Biochemist: The target is a DUF2023 domain-containing protein from a Bacteroidales bacterium: MTYKQHSDADFKVFVHHIYEYQKGLRNLVLHTMSATAKEEVVGYLLRKKIAFHINEVSKNRINVFFGDVRCVNIVKSFNFSSLTHLTDEQDFILGIMLGYDQRLQCERFLKRKSMFTVRQQDESIHKICV

The starting nanobody, numbered sequentially along its chain, is: QVQLVESGGGLVQTGGSLRLSCAASGRTSNVYLMGWFRQAPGKEREFVSSILLYLSETFYANSVKGRFTISRDNAKNTVYLQMNSLKAEDTAVYYCAALENVYDNLFRPSNVDYWGQGTQVTVSS

Folding the sequences together gives this model.
């Protein structure tokens, strides 16, 4: 069984992201990986004294947020169970903290606000399903 | 949310021993640090001991080193505080505490996420 080999690949990507954070290239990292790696990842972050928050996506998958303590605390303050349940404002803040293209994040935010406004009017008038 | 339930407090003579337990229940998957604080009458709540669950690393206040031992049940979300060679100054309400955010590995009352209701320990001369 090549269990270690599969785990090593995911863990190597995680460690590369640690390096990026430590060099100041990123302030907040989101790494989605197998839930089976949780103990190893948490141990690593604790030994390195890096702030983190883990969001359990499913029984098999976790979202590992790590980086600057202020960024991590903001993520924790969203108190979400799923990234799909973030408010438009929370989604925007997260995208900016993760270092995504700022212009694209602004466009995403405006679309979500516009689509939400139009959808509410349309669904109020034409709502058919439960 | 996480609920913490302490047990094992009581009255004991100087030089005696007590074992405190703290059972955690609820959504415990992100609890990474558990430990004990104590509060004597008229004093602030002070750190006693903690255990970093994923690394099994233990920490002690200087006043209890060599006398108190913190441990965990690997199969349960339960931590224990074995208190030996008890002194009058150990008299206090002992509180179990749990932390989901361990970014500085320091356990302070201001950053504790969950508290137990406390258990009284009284050491008589």
């Amino acid at each position: 069984m090549t269990y270690k080999q599969h785990s090593d690949a995911d863990f190597k990507v995680f460690v590369h992201h640690i390096y990026e954070y430590q060099k100041g290239l990123r302030n907040l990292v989101l790494h989605t990986m197998s839930a089976t790696a949780k103990e190893e990842v948490v141990g690593y972050l604790l030994r390195k004294k890096i702030a983190f928050h883990i969001n359990e996506v499913s029984k098999n998958r976790i979202n590992v947020f790590f980086g600057d303590v202020r960024c991590v605390n903001i993520v924790k303050s969203f108190n979400f169970s799923s990234l799909t349940h973030l408010t438009d404002e929370q989604d925007f803040i997260l995208g900016i903290m993760l270092g995504y293209d700022q212009r694209l994040q602004c466009e995403r935010f405006l679309k979500r606000k516009s689509m939400f406004t139009v959808r509410q009017q349309d669904e109020s008038i034409h709502k058919i399903c439960v | 949310q996480v609920q913490l339930v302490e047990s094992g407090g009581g009255l004991v003579q100087t030089g005696g021993s007590l074992r405190l337990s703290c059972a955690a229940s609820g959504r415990t998957s992100n609890v990474y640090l558990m430990g004990w604080f104590r509060q004597a009458p008229g004093k602030e709540r002070e750190f006693v001991s903690s255990i970093l669950l994923y690394l099994s690393e233990t920490f002690y206040a200087n006043s209890v080193k060599g006398r108190f031992t913190i441990s965990r049940d690997n199969a349960k979300n339960t931590v224990y505080l074995q208190m030996n060679s008890l002194k009058a100054e150990d008299t206090a309400v002992y509180y179990c505490a749990a932390l989901e955010n361990v970014y500085d590995n320091l356990f302070r009352p201001s950053n504790v996420d969950y508290w137990g209701q406390g258990t009284q320990v009284t050491v008589s001369s």

Structural biologist: The structures are computed rather than measured, so every effect on binding is a prediction too.

Biochemist: What happens when the binder has threonine in place of Ser29, isoleucine in place of Tyr32, proline in place of Tyr54 and aspartate in place of Asn101?

Structural biologist: The predicted effect is negative. Originally, Ser29 hydrogen-bonds to target Lys38 and Glu56, both tyrosines rest on target Val42, and Asn101 hydrogen-bonds to target Lys76. The mutant cannot be placed reliably, and no edit can be singled out. The starting design remains our template, the best so far.

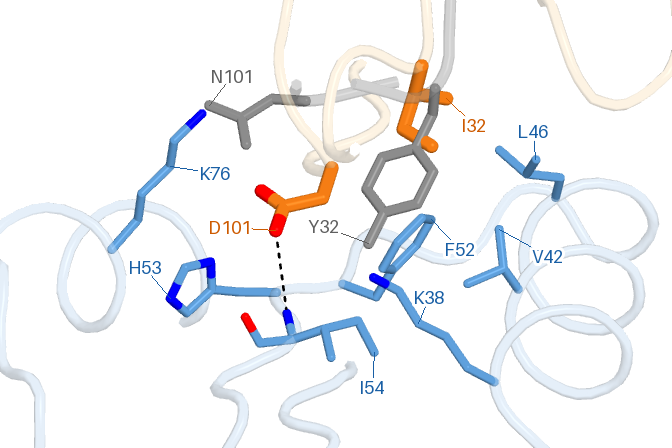
Aspartate in place of Asn101 and isoleucine in place of Tyr32, with old side chains gray, new ones orange, and target residues including Val42, Phe52 and Lys76 blue. The close-ups each come from a single predicted structure, whose polar contacts are dashed; the description keeps to bonds found in a majority of the models.

Biochemist: How about phenylalanine in place of Asn30, histidine in place of Tyr54, tyrosine in place of Asn101 and phenylalanine in place of Tyr103?

Structural biologist: Strongly negative, by prediction. In the template, Asn30 hydrogen-bonds to the backbone of target Ile54, which a phenylalanine side chain cannot do, and Tyr103 lies against target Ala51 and Val69. With the mutant's position uncertain, the cause stays open.

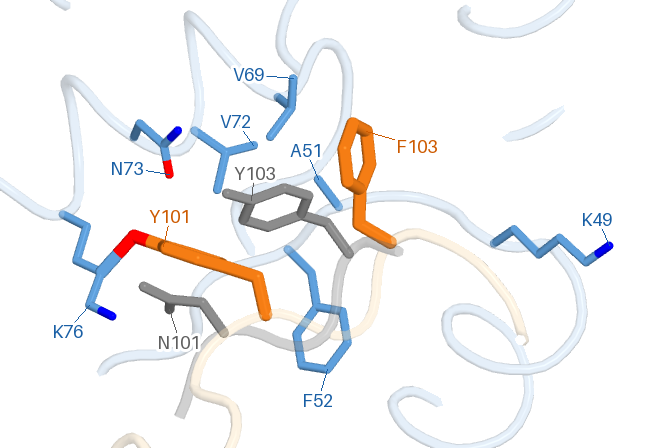
Tyrosine in place of Asn101 and phenylalanine in place of Tyr103, near target Ala51, Val69 and Lys76.

Biochemist: And methionine in place of Ser29, tyrosine in place of Leu55, tryptophan in place of Tyr103 and isoleucine in place of Asn105?

Structural biologist: The prediction is negative. Binder Leu55 ordinarily sits against the target helix at Gly43, Leu46 and Arg47, while Asn105 grazes target Leu46 and Lys49. Larger side chains may crowd the interface, but no dependable binding mode emerges to show that.

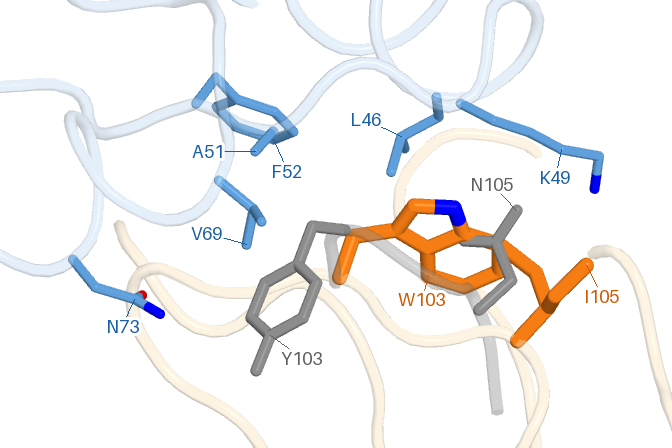
Tryptophan in place of Tyr103 and isoleucine in place of Asn105, overlaid on the template's pose near target Lys49, Ala51 and Val69.

Biochemist: What does arginine in place of Tyr54 do, in CDR2?

Structural biologist: It has a large negative predicted effect. The tyrosine covers target Glu39 and Val42, whereas the mutant has no trustworthy placement. Nearby target Lys38 may make a positive charge unwelcome.

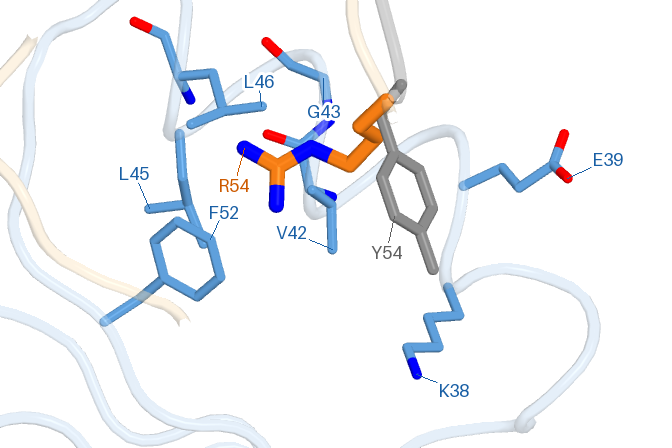
Arginine in place of Tyr54, overlaid on the template's pose near target Lys38, Glu39 and Val42.

Biochemist: Aspartate in place of Ser56, in the same loop?

Structural biologist: The predicted effect is positive, and this becomes the template. Neither side chain touches the target consistently, so local contacts don't explain it. A salt bridge does appear between the binder's framework Lys76 and target Glu39, suggesting an indirect effect.

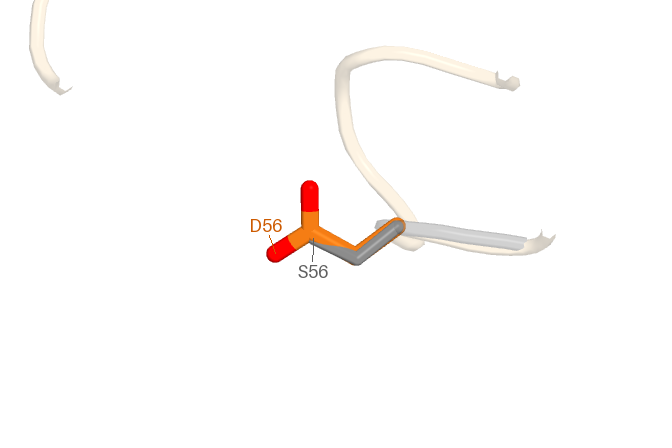
Aspartate in place of Ser56, with no target residue close enough to draw.

Biochemist: What about lysine in place of Tyr54?

Structural biologist: That is predicted to be strongly negative. The tyrosine's fit against target Glu39 and Val42 gives way to an uncertain pose. As with arginine, I suspect the positive charge.

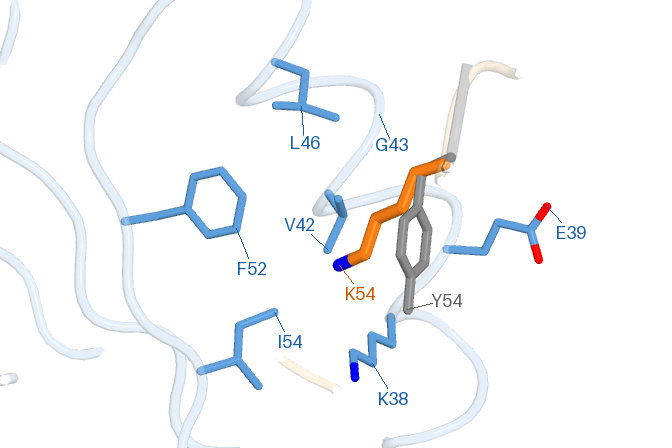
Lysine in place of Tyr54, overlaid on the template's pose near target Lys38, Glu39 and Val42.

Biochemist: Suppose the binder gets isoleucine in place of Ser29, asparagine in place of Tyr32, methionine in place of Asn101 and aspartate in place of Asn105.

Structural biologist: Together they have a positive predicted effect, and all four enter the template. In CDR1, Ile29 keeps the backbone hydrogen bond to target Lys38 and adds packing against target Ile54 and Glu56, while Asn32 retains target Phe52 but releases Val42. In CDR3, Met101 trades a hydrogen bond with target Lys76 for nonpolar contact with Val72, and Asp105 turns a glancing touch on target Lys49 into a salt bridge. Binder Asp113 also pairs with target Lys76. Added packing and complementary charges plausibly help, though the credit cannot be divided.

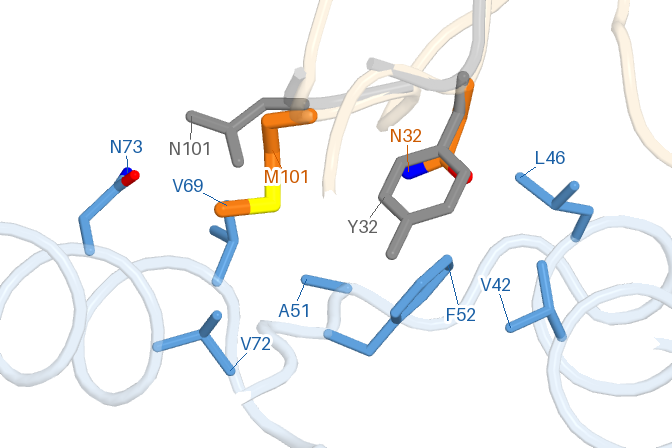
Methionine in place of Asn101 and asparagine in place of Tyr32, near target Val42, Phe52 and Val72.

Biochemist: And leucine in place of Tyr103, in CDR3?

Structural biologist: Positive in the prediction, so the template takes it. The tyrosine here rests only on target Val69, while leucine reaches Ala51 too. A compact aliphatic group seems to suit this nonpolar patch, even though binder Val102 leaves target Leu46 and the Asp113 bridge disappears.

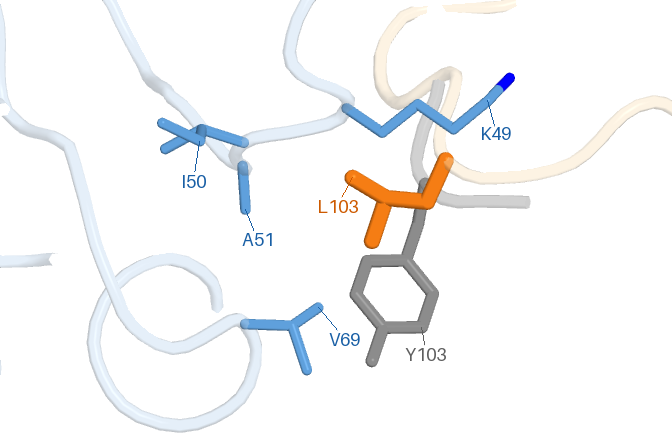
Leucine in place of Tyr103, near target Ala51 and Val69.

Biochemist: Then phenylalanine in place of Leu103?

Structural biologist: The predicted effect is negative. The ring keeps target Ala51 and Val69 and spreads onto Lys49 and Ile50, but binder Asp105 loses its salt bridge to Lys49. The extra bulk may disturb that pairing.

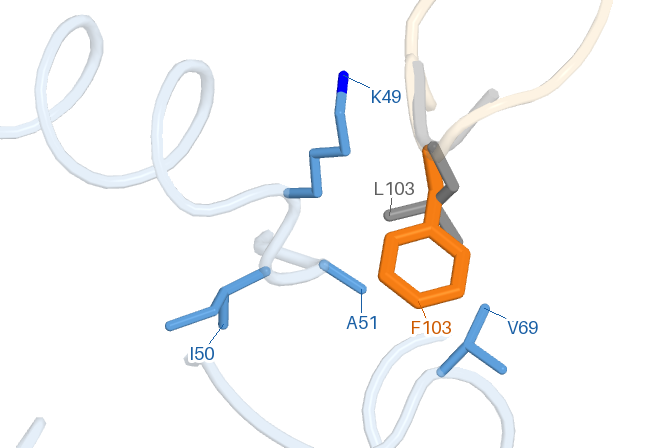
Phenylalanine in place of Leu103, near target Lys49, Ile50, Ala51 and Val69.

Biochemist: How does methionine in place of Asn32 fare?

Structural biologist: Its predicted effect is neutral, so asparagine stays. Methionine touches target Val42 as well as Phe52, but binder Ile29 loses its backbone hydrogen bond to target Lys38. Gain and loss may cancel.

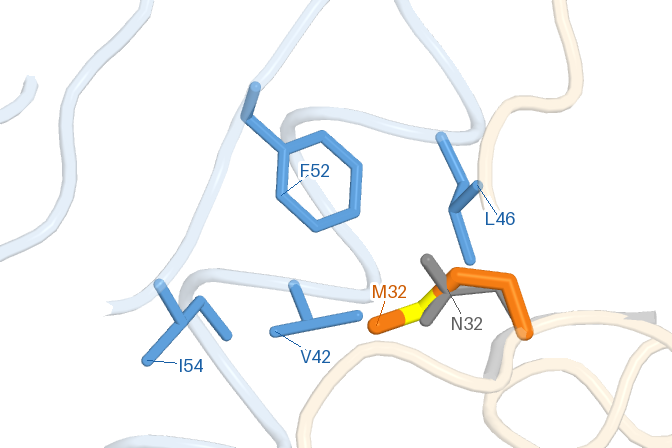
Methionine in place of Asn32, near target Val42 and Phe52.

Biochemist: What of tyrosine in place of Asn32, valine in place of Tyr54, tyrosine in place of Leu103 and glutamate in place of Ser110?

Structural biologist: The predicted effect is heavily negative. The template's Tyr54 hydrogen-bonds to target Lys38 and lies across Glu39 and Val42, whereas valine only brushes that helix. Tyr32 picks up target Lys38 and Val42, Tyr103 moves from target Val69 toward Lys49, and binder position 110 still makes no lasting contact. Hydrogen bonds to target His53 and Asn79 and the bridge to Glu39 also vanish, so the damage may be shared.

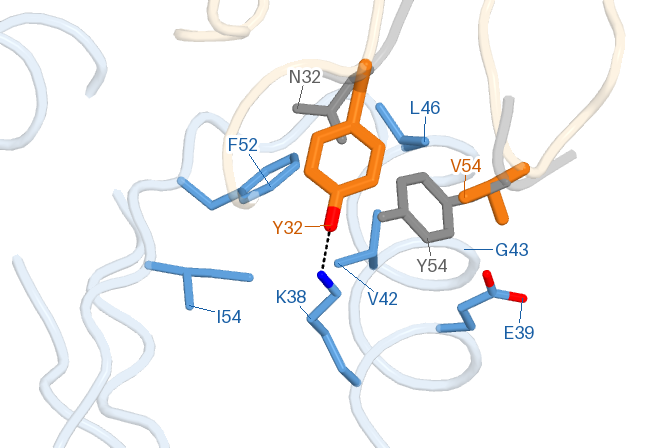
Valine in place of Tyr54 and tyrosine in place of Asn32, near target Lys38, Glu39, Val42 and Phe52.

Biochemist: Lysine in place of Arg27, in CDR1?

Structural biologist: Essentially neutral, as predicted, and the template keeps arginine. Its hydrogen bond to target Asn79 goes, and lysine finds no stable partner, so that bond probably contributes little.

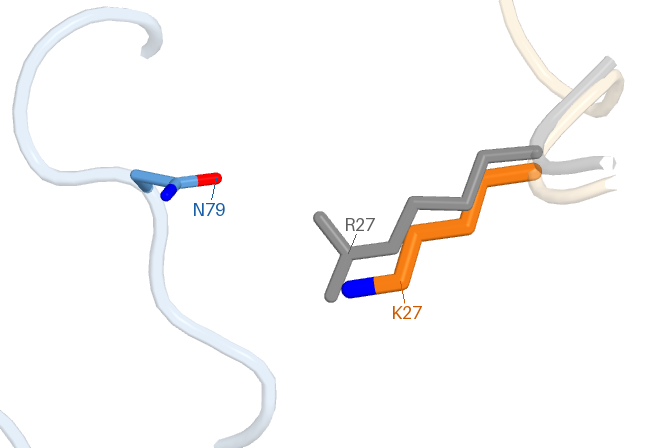
Lysine in place of Arg27, near target Asn79.

Biochemist: What does arginine in place of Tyr54 do on the present template?

Structural biologist: The prediction is sharply negative. Arginine forms a salt bridge with target Glu39, but puts its charge beside target Lys38, tyrosine's hydrogen-bond partner. Binder Lys76 loses its own bridge to Glu39, and binder Ile29 its bond to Lys38. Repulsion and competition for the glutamate could explain this, and lysine's result too.

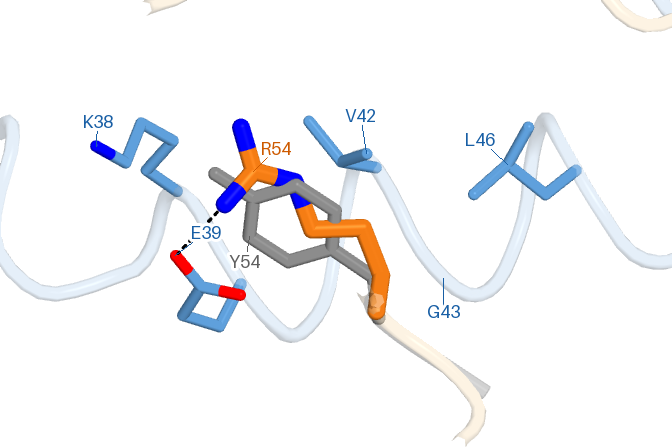
Arginine in place of Tyr54, near target Lys38, Glu39 and Val42.

Biochemist: And threonine in place of Tyr54?

Structural biologist: The predicted effect is about neutral, and tyrosine stays. Threonine gives up target Lys38 but still nestles against Glu39 and Val42, while binder Leu52 gains contact with target Leu46. The aromatic ring appears dispensable.

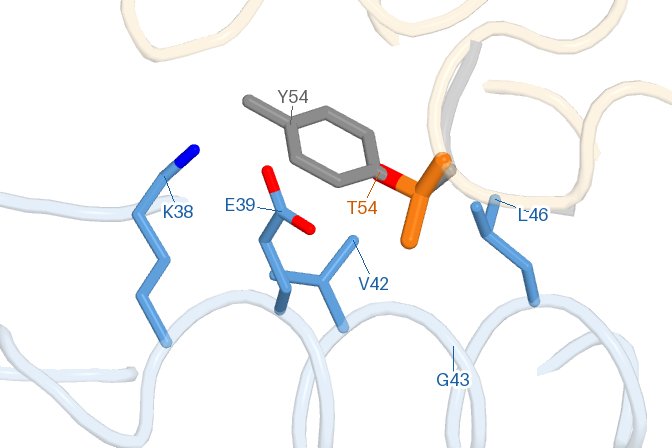
Threonine in place of Tyr54, near target Lys38, Glu39 and Val42.

Biochemist: How about lysine in place of Asn32?

Structural biologist: A large negative effect is predicted. Asparagine sits against target Phe52, and the mutant cannot be positioned with confidence. Since methionine is tolerated, the likely trouble is a charge amid nonpolar target Val42, Leu46 and Phe52, rather than length.

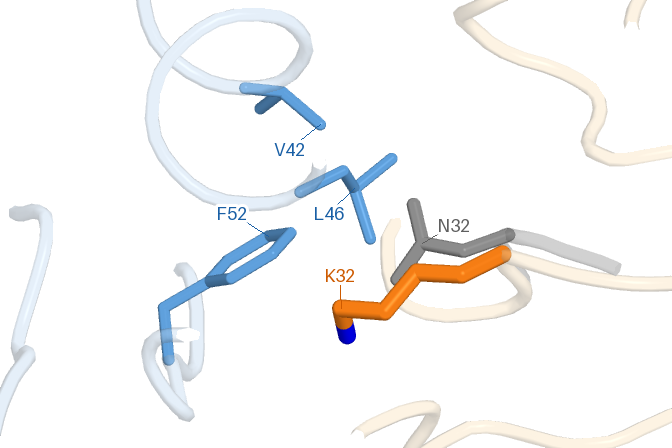
Lysine in place of Asn32, near target Val42, Leu46 and Phe52.

Biochemist: What follows from serine in place of Ile29, tyrosine in place of Asn32, leucine in place of Tyr54 and proline in place of Leu103?

Structural biologist: The predicted effect is strongly negative, and the binder shifts. Ser29 trades packing on target Ile54 for a hydrogen bond to Glu56, Tyr32 adds target Val42, and binder Leu54 loses target Lys38 while reaching Leu46. Pro103 abandons target Ala51 and Val69. Lost nonpolar contacts may matter, but no edit is isolated.

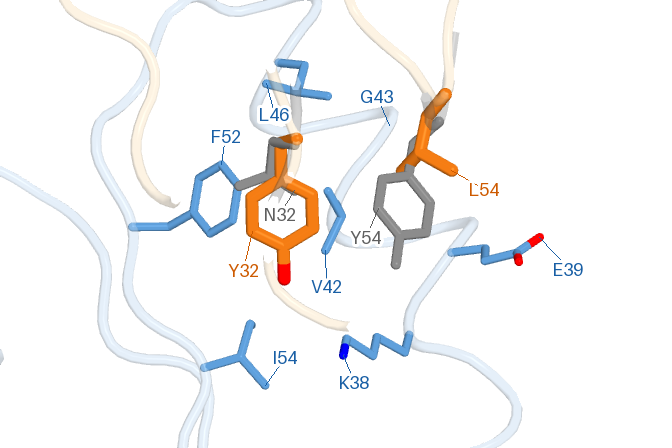
Leucine in place of Tyr54 and tyrosine in place of Asn32, near target Lys38, Val42 and Phe52.

Biochemist: And glutamine in place of Leu55?

Structural biologist: It comes out strongly negative in the prediction. Leucine lies against target Gly43, Leu46 and Arg47, and glutamine keeps only Gly43. A polar amide is probably a poor cover for that helix surface.

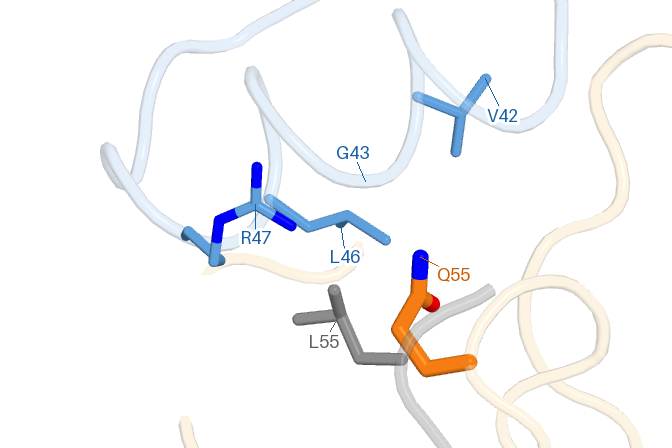
Glutamine in place of Leu55, near target Gly43, Leu46 and Arg47.

Biochemist: Which design is best overall?

Structural biologist: The template carrying Ile29, Asn32, Asp56, Met101, Leu103 and Asp105, predicted to be far better than the start, with a confidently modelled interface: QVQLVESGGGLVQTGGSLRLSCAASGRTINVNLMGWFRQAPGKEREFVSSILLYLDETFYANSVKGRFTISRDNAKNTVYLQMNSLKAEDTAVYYCAALEMVLDDLFRPSNVDYWGQGTQVTVSS

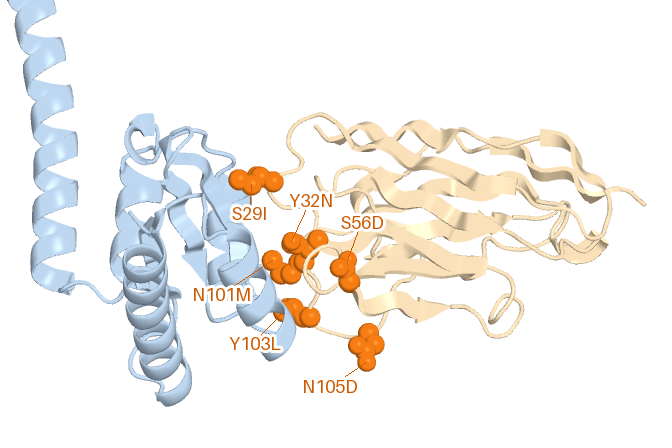
The final complex, with the target pale blue, the binder pale orange and side chains that differ from the start as orange spheres.

Biochemist: So what does this target want from a binder?

Structural biologist: The predictions favor nonpolar packing supported by matched charges. The clearest preferences are leucine at binder position 55, against target Gly43, Leu46 and Arg47, and leucine at 103, against target Ala51 and Val69. Binder positions 54 and 32 do well uncharged: tyrosine or threonine over target Glu39 and Val42, and asparagine or methionine against target Phe52.

Ile29, Met101 and Asp105, facing target Ile54, Val72 and Lys49 respectively, are favored only as part of a group, and Asp56 seems to help indirectly. In the final model, binder Asn30 also hydrogen-bonds to target His53 and Ile54, binder Lys76 pairs with target Glu39, and binder Glu100 with target Lys76.

The predictions argue against positive charge at binder positions 32 and 54, glutamine at 55, and an aromatic ring at 103, even one that touches more of the target.